# Single-residue swaps in a nanobody against a BON domain protein

The target is a BON domain-containing protein from Alcaligenaceae, and the binder is a nanobody of 119 residues.

Target sequence: MIRNKLSRAVVMGAAVLALGACAGDPTPRDTAQYTEDASINTNVQAAVVGVPGVHANNIQVTTYEGVVTLRGTVDNKLAAQNAIQAARQVAGVKKVNFDLQLAQR

Starting nanobody: QVKLQESGGGLVQPGESLTLSCAVSVRTFDDLSMGWYRQAPGKQREMVASIGDDGGTNYLDSVKGRFTVSRDNTKNTVKLQMNSLKPEDTAIYYCNALDEVNGRLSEYWGQGTQVTVSS

The site on the target comprises a helical face (K77, L78, A80, Q81, N82, I84, Q85 and R88), a strand running from F98 to L102, and the loop residue V74. Numbering is sequential along each chain and follows no antibody scheme. All structures and outcomes here are computed, and none has been confirmed by experiment. Each step makes one swap in the baseline, the best design up to that point.

## 1. L98F

Binder L98, in CDR3, rests against target A80, Q81 and F98. Once it becomes phenylalanine, the binder is predicted to grip the target more loosely than the baseline does. The ring keeps these neighbours and also reaches target I84, but it may be too bulky for the space between helix and strand.

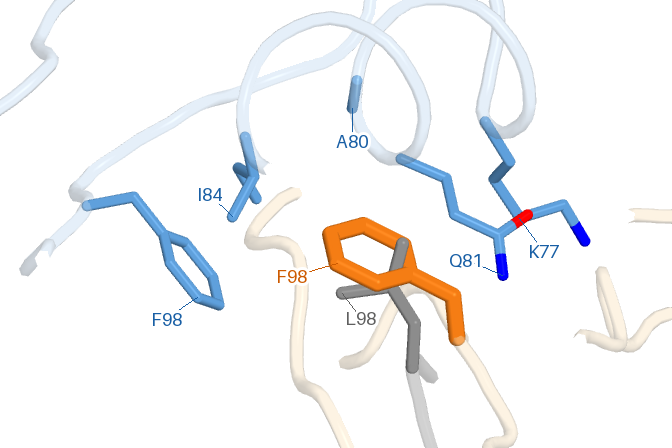
The L98F swap beside target K77, A80, Q81, I84 and F98, with the old side chain in gray, the new one in orange and target residues in blue. Dashes in these pictures mark polar contacts in a single prediction; only those that persist from model to model count as bonds in the text.

## 2. S106D

Binder S106, also in CDR3, only grazes target F98. The change to aspartate is neutral for predicted binding. The new side chain is just as peripheral, and its charge finds no partner on the target.

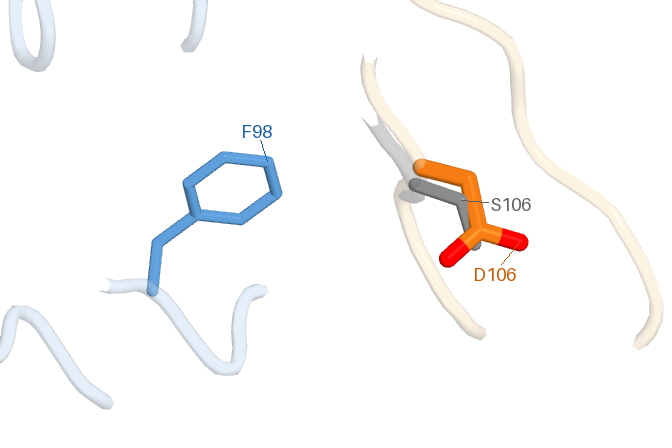
The S106D swap near target F98.

## 3. E100M

Binder E100, in CDR3, lies against target L102. With methionine here, the binder is expected to bind less readily. Methionine touches target K77 as well as L102, but binder G103 loses its backbone hydrogen bond to target L102, and binder L105 loses contact with that same residue. The swap probably disturbs how the loop sits along the strand.

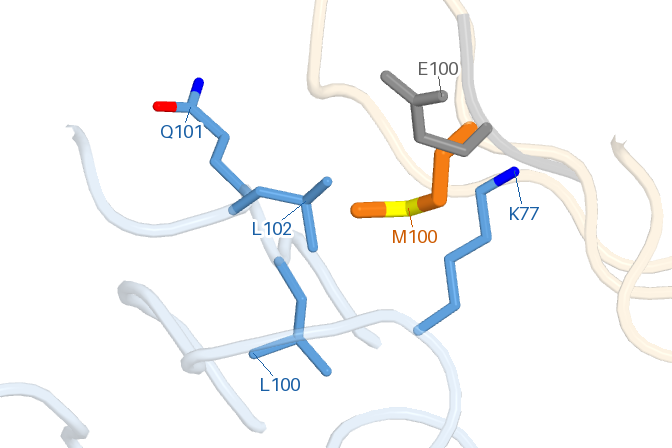
The E100M swap with target K77, L100, Q101 and L102.

## 4. R104Y

Binder R104, in CDR3, leans on target Q101. The tyrosine variant shows modelled binding on par with the baseline. Tyrosine keeps the contact and adds a hydrogen bond to Q101, which suggests that this position accepts quite different long side chains with polar ends.

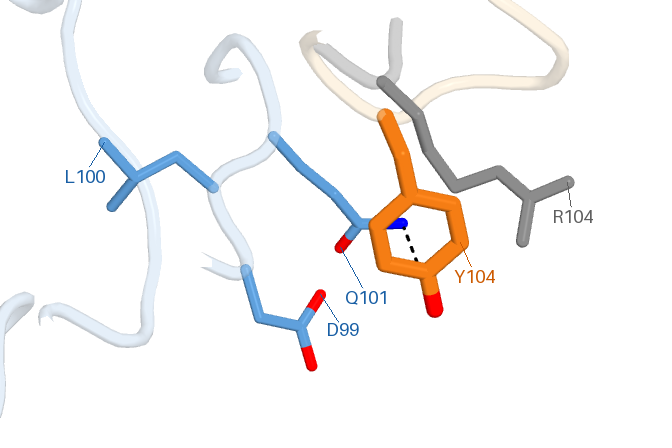
The R104Y swap with target D99, L100 and Q101.

## 5. L98W

Tryptophan replaces binder L98, the leucine that meets target A80, Q81 and F98. Once this swap is made, the predicted grip is far looser than the baseline's. The binder can no longer be placed reliably, so its contacts are unknown. Together with phenylalanine, the result suggests that the space cannot comfortably hold an aromatic ring.

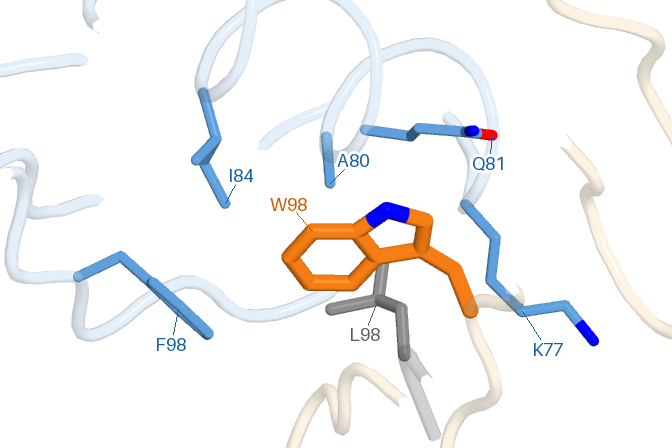
The L98W swap with target K77, A80, Q81, I84 and F98.

## 6. L105E

Binder L105, in CDR3, nestles among target A80, L100 and L102, and its backbone hydrogen-bonds to that of L100. Changing it to glutamate hurts predicted binding. Glutamate makes no lasting contact with the target, and binder E100 and G103 both lose their hold on target L102. A charge is costly to bury among nonpolar groups, which likely pushes the loop away.

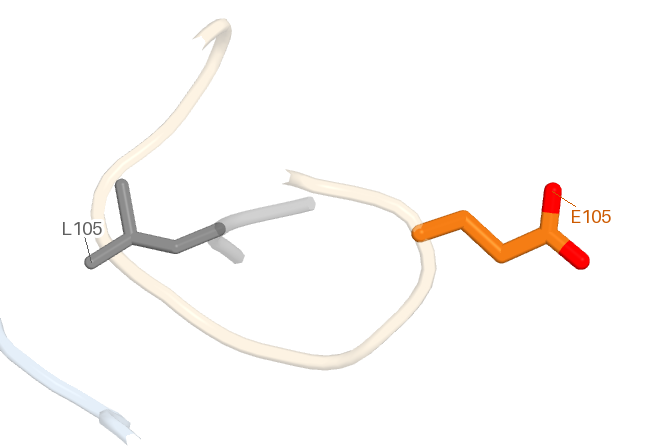
The L105E swap, with the old binder laid onto the new pose and no target residue close enough to be drawn.

## 7. L98P

Proline takes the place of binder L98 beside target A80, Q81 and F98. The binder is now expected to bind far less readily, and no trustworthy arrangement of the complex emerges. Proline lacks a backbone NH and restricts the chain, so it may distort the base of CDR3 as well as removing the leucine's reach.

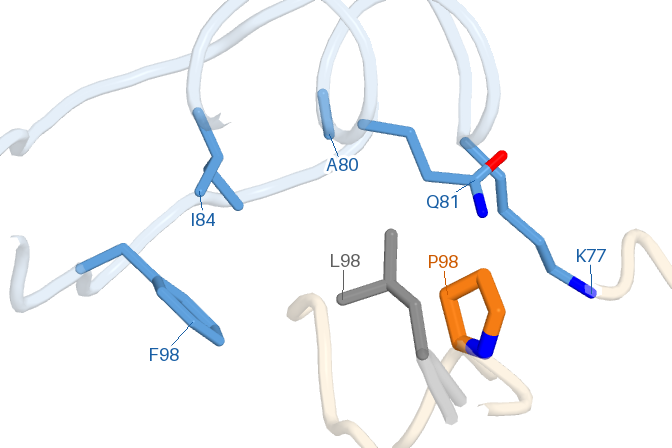
The L98P swap with target K77, A80, Q81, I84 and F98.

## 8. S106L

Leucine replaces binder S106, which brushes target F98. This variant is predicted to bind about as strongly as the baseline. Leucine finds no consistent partner, although neighbouring binder L105 picks up target K77. Extra nonpolar surface alone seems to offer little here.

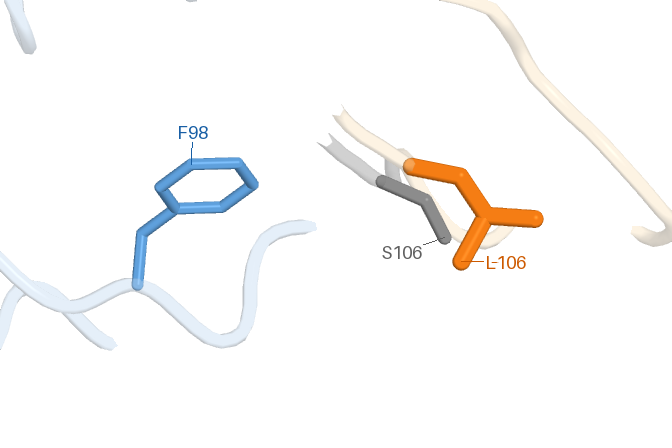
The S106L swap near target F98.

## 9. L105Q

Binder L105, seated against target A80, L100 and L102, becomes glutamine. Once this swap is made, the modelled grip is looser than the baseline's. Glutamine keeps the backbone bond to target L100 and touches F98, L100 and L102, but loses A80, while binder G103 loses its bond to target L102. Even an uncharged polar group appears to suit this greasy patch less well than leucine.

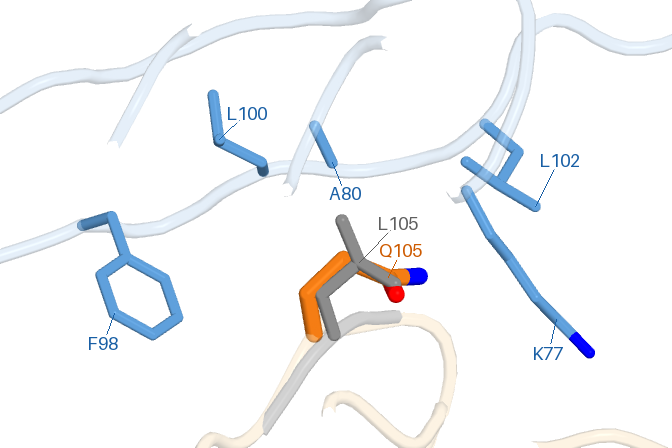
The L105Q swap with target K77, A80, F98, L100 and L102.

## 10. S106V

Valine replaces binder S106 at the fringe of target F98. The change helps predicted binding, and V106 enters the baseline. The contacts do not explain the gain: valine has no stable partner, and the backbone bond from binder G103 to target L102 disappears. Unlike aspartate and leucine, valine branches at its β-carbon and favors an extended backbone, so it may steady this stretch of CDR3.

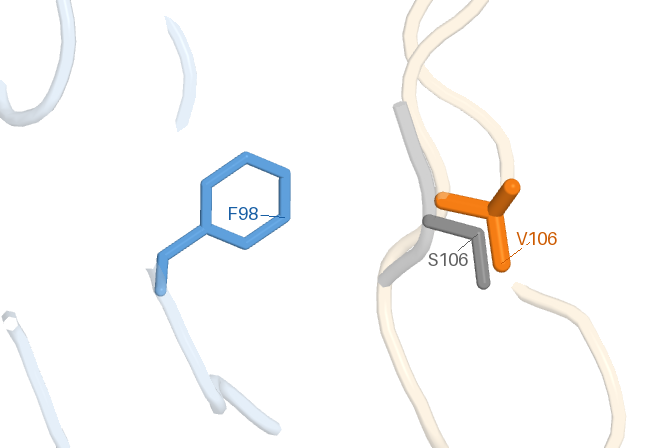
The S106V swap near target F98.

## 11. L32I

Binder L32, in CDR1, makes only glancing contact with target K77. With isoleucine, the binder is expected to bind as before, and leucine stays. The contact remains marginal, as fits a conservative swap at the rim, and a new bond from the backbone of binder G103 to target Q101 brings no evident benefit.

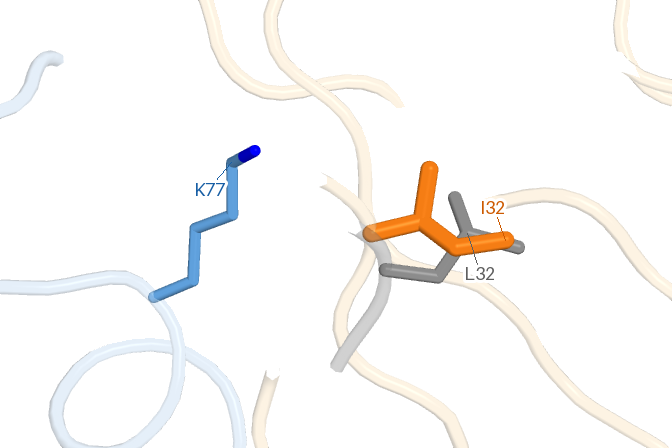
The L32I swap near target K77.

## 12. G56E

Binder G56, in CDR2, sits just within reach of target L78. The glutamate variant shows predicted binding level with the baseline, so glycine is retained. Glutamate does lie against L78, but a charged side chain probably gains little from a leucine.

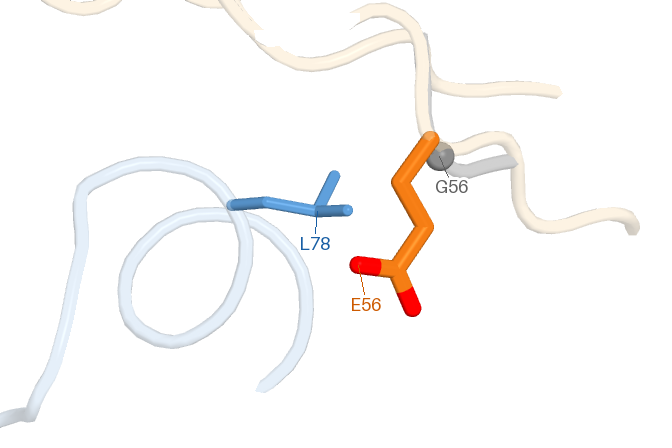
The G56E swap beside target L78.

## 13. S50H

Binder S50, in CDR2, contacts target Q81 and hydrogen-bonds to N82. Once it becomes histidine, the binder is predicted to grip more tightly, and H50 joins the baseline. The ring keeps the bond to N82 and spreads across target L78, Q81 and N82, while the backbone of binder S33 gains a bond to Q81. Binder framework residues Y37, Q44 and M47 give up hydrogen bonds to target R88, V93 and Q85, respectively. A closer fit on the helix seems to outweigh these losses.

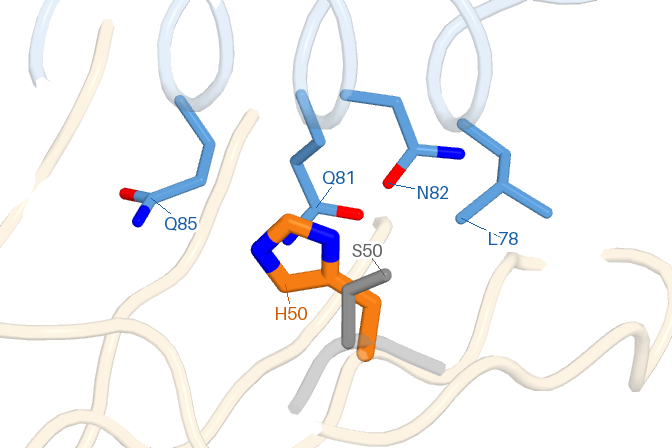
The S50H swap with target L78, Q81, N82 and Q85.

## 14. D99G

Binder D99, in CDR3, hardly reaches target K77. The change to glycine improves computed binding and is carried forward. Contacts are essentially unaltered and leave the gain unexplained. Glycine may let the loop relax, or remove a charge that has no good partner.

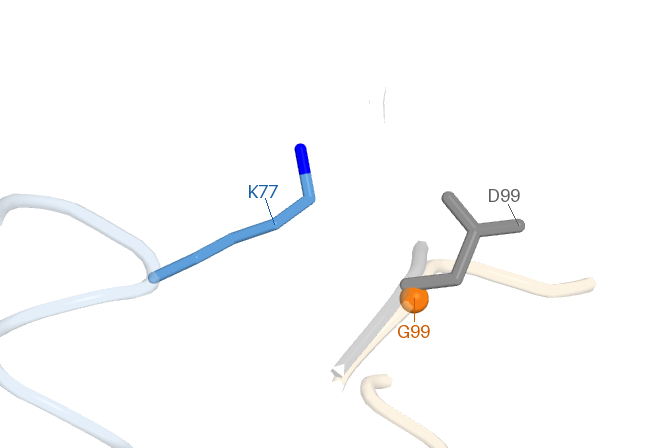
The binder's D99G swap near target K77.

## 15. H50S

Binder H50, which covers target L78, Q81 and N82, returns to serine. The binder is now predicted to bind far less readily, so histidine remains. Serine only skims Q81, and binder S33 loses its contact with target K77 and its backbone bond to Q81. Binder Y37 regains its bond to target R88, evidently without compensating. This supports the view that histidine seats the binder on the helix.

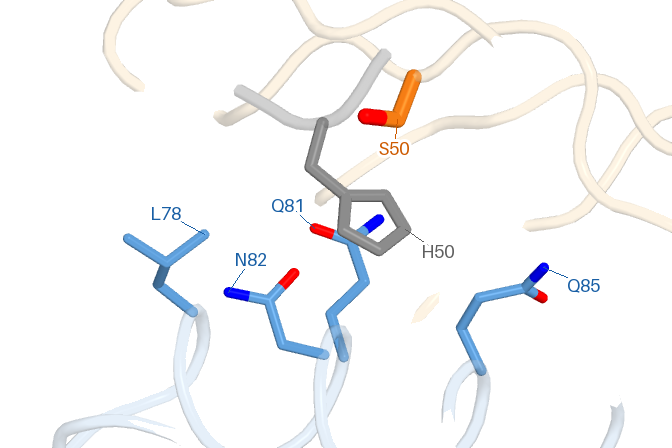
The H50S swap with target L78, Q81, N82 and Q85.

## 16. S33I

Binder S33, in CDR1, touches target K77 and Q81, bonding to Q81 through both side chain and backbone. The isoleucine variant is expected to bind more weakly than the baseline. It still touches both residues but forms neither bond, and binder H50 and N58 lose their bonds to target N82. The larger, branched side chain probably unsettles this polar network.

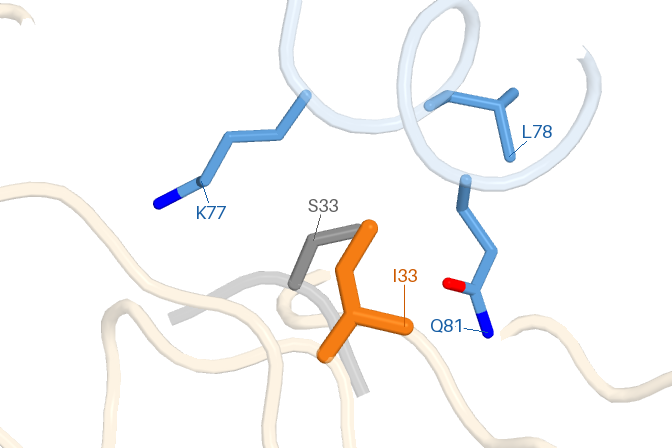
The S33I swap with target K77, L78 and Q81.

## 17. R104K

In the current baseline, binder R104 forms a salt bridge with target D99 and a hydrogen bond with Q101. Once lysine is substituted, the modelled grip is about the same, and arginine stays. Lysine keeps the salt bridge and still lies along Q101, so the lost hydrogen bond appears dispensable.

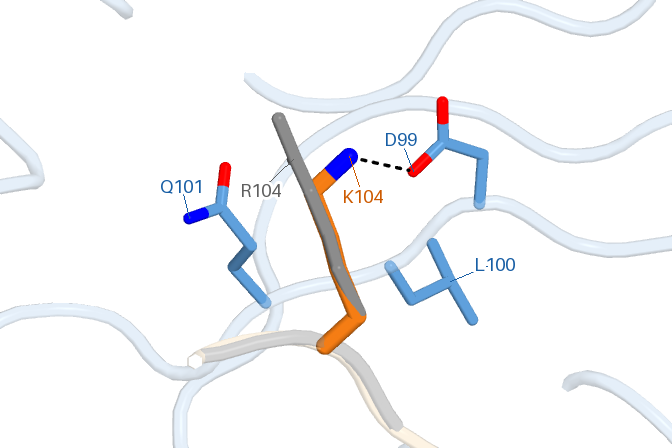
The R104K swap with target D99, L100 and Q101.

## 18. L98I

Binder L98 now contacts target K77, A80, Q81 and F98. Changing it to isoleucine helps predicted binding, and I98 enters the baseline. Isoleucine touches only K77 and Q81, and both the salt bridge from binder D53 to target K77 and the backbone bond from binder S33 to target Q81 are lost. The contacts therefore do not account for the gain. Isoleucine may support the base of CDR3 without the bulk of an aromatic ring or the constraint of proline.

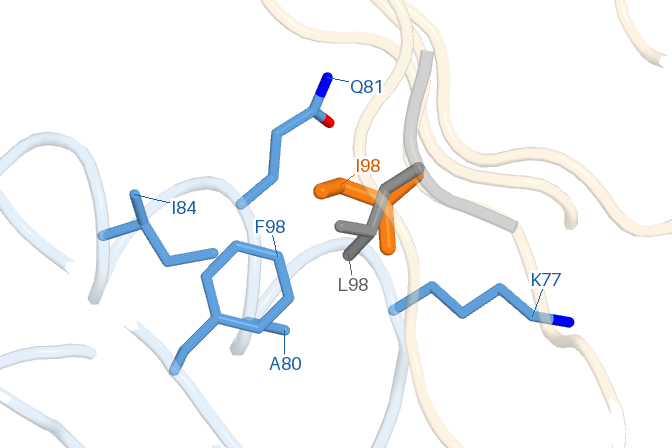
The L98I swap with target K77, A80, Q81, I84 and F98.

## 19. S33T

Binder S33, which touches target K77 and hydrogen-bonds to Q81, becomes threonine. The binder is now expected to bind far less readily, and serine is kept. Threonine presses against target K77, L78 and Q81 but makes no hydrogen bond despite its hydroxyl, and binder L105 loses contact with target K77. As with isoleucine, a β-branch seems to crowd the position and spoil the bond to Q81.

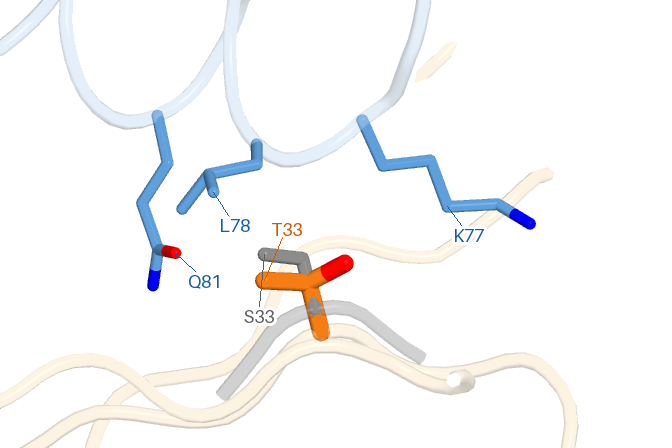
The S33T swap with target K77, L78 and Q81.

## What the target asks of a binder

The best design is that of step 18, which carries S50H, L98I, D99G and S106V. It is predicted to bind far better than the starting nanobody, and its interface is modelled with confidence.

Final nanobody: QVKLQESGGGLVQPGESLTLSCAVSVRTFDDLSMGWYRQAPGKQREMVAHIGDDGGTNYLDSVKGRFTVSRDNTKNTVKLQMNSLKPEDTAIYYCNAIGEVNGRLVEYWGQGTQVTVSS

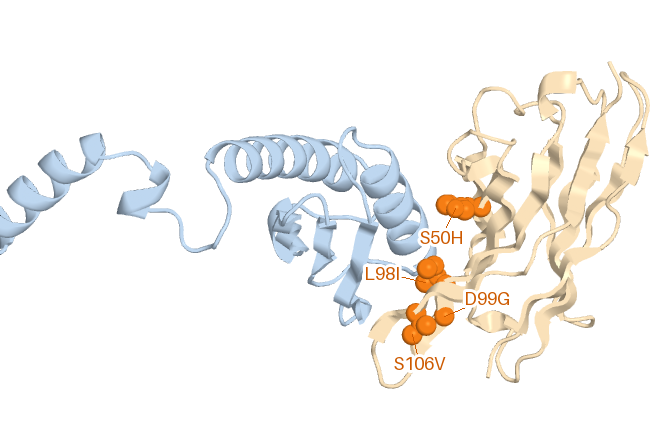
The final complex, with the target in pale blue, the binder in pale orange and the side chains that differ from the start as orange spheres.

On the target helix, the predictions favor a closely fitted polar network around Q81 and N82. Binder position 50 does best with histidine, which covers target L78, Q81 and N82, and position 33 with a small, unbranched serine that bonds to target Q81. Binder N58 and N96 add bonds to target N82 and Q81, respectively. Binder position 98 favors an aliphatic side chain, with isoleucine ahead of leucine.

Along the target strand, the predictions favor leucine at binder position 105, set against target L100 and L102 and paired with the backbone of L100. Binder position 104 is tolerant, accepting lysine or tyrosine in place of arginine. Glycine at binder 99 and valine at 106 are preferred, possibly for their effect on loop shape. Binder E107 forms a salt bridge with target R88, and binder Y37 and M47 rest on target Q85, though no step varies them.

The predictions disfavor aromatic rings or proline at binder position 98, polar or charged side chains at 105, β-branching at 33, methionine at 100 and a return to serine at 50. Added contact is an unreliable guide on this surface, where side-chain shape appears to matter more.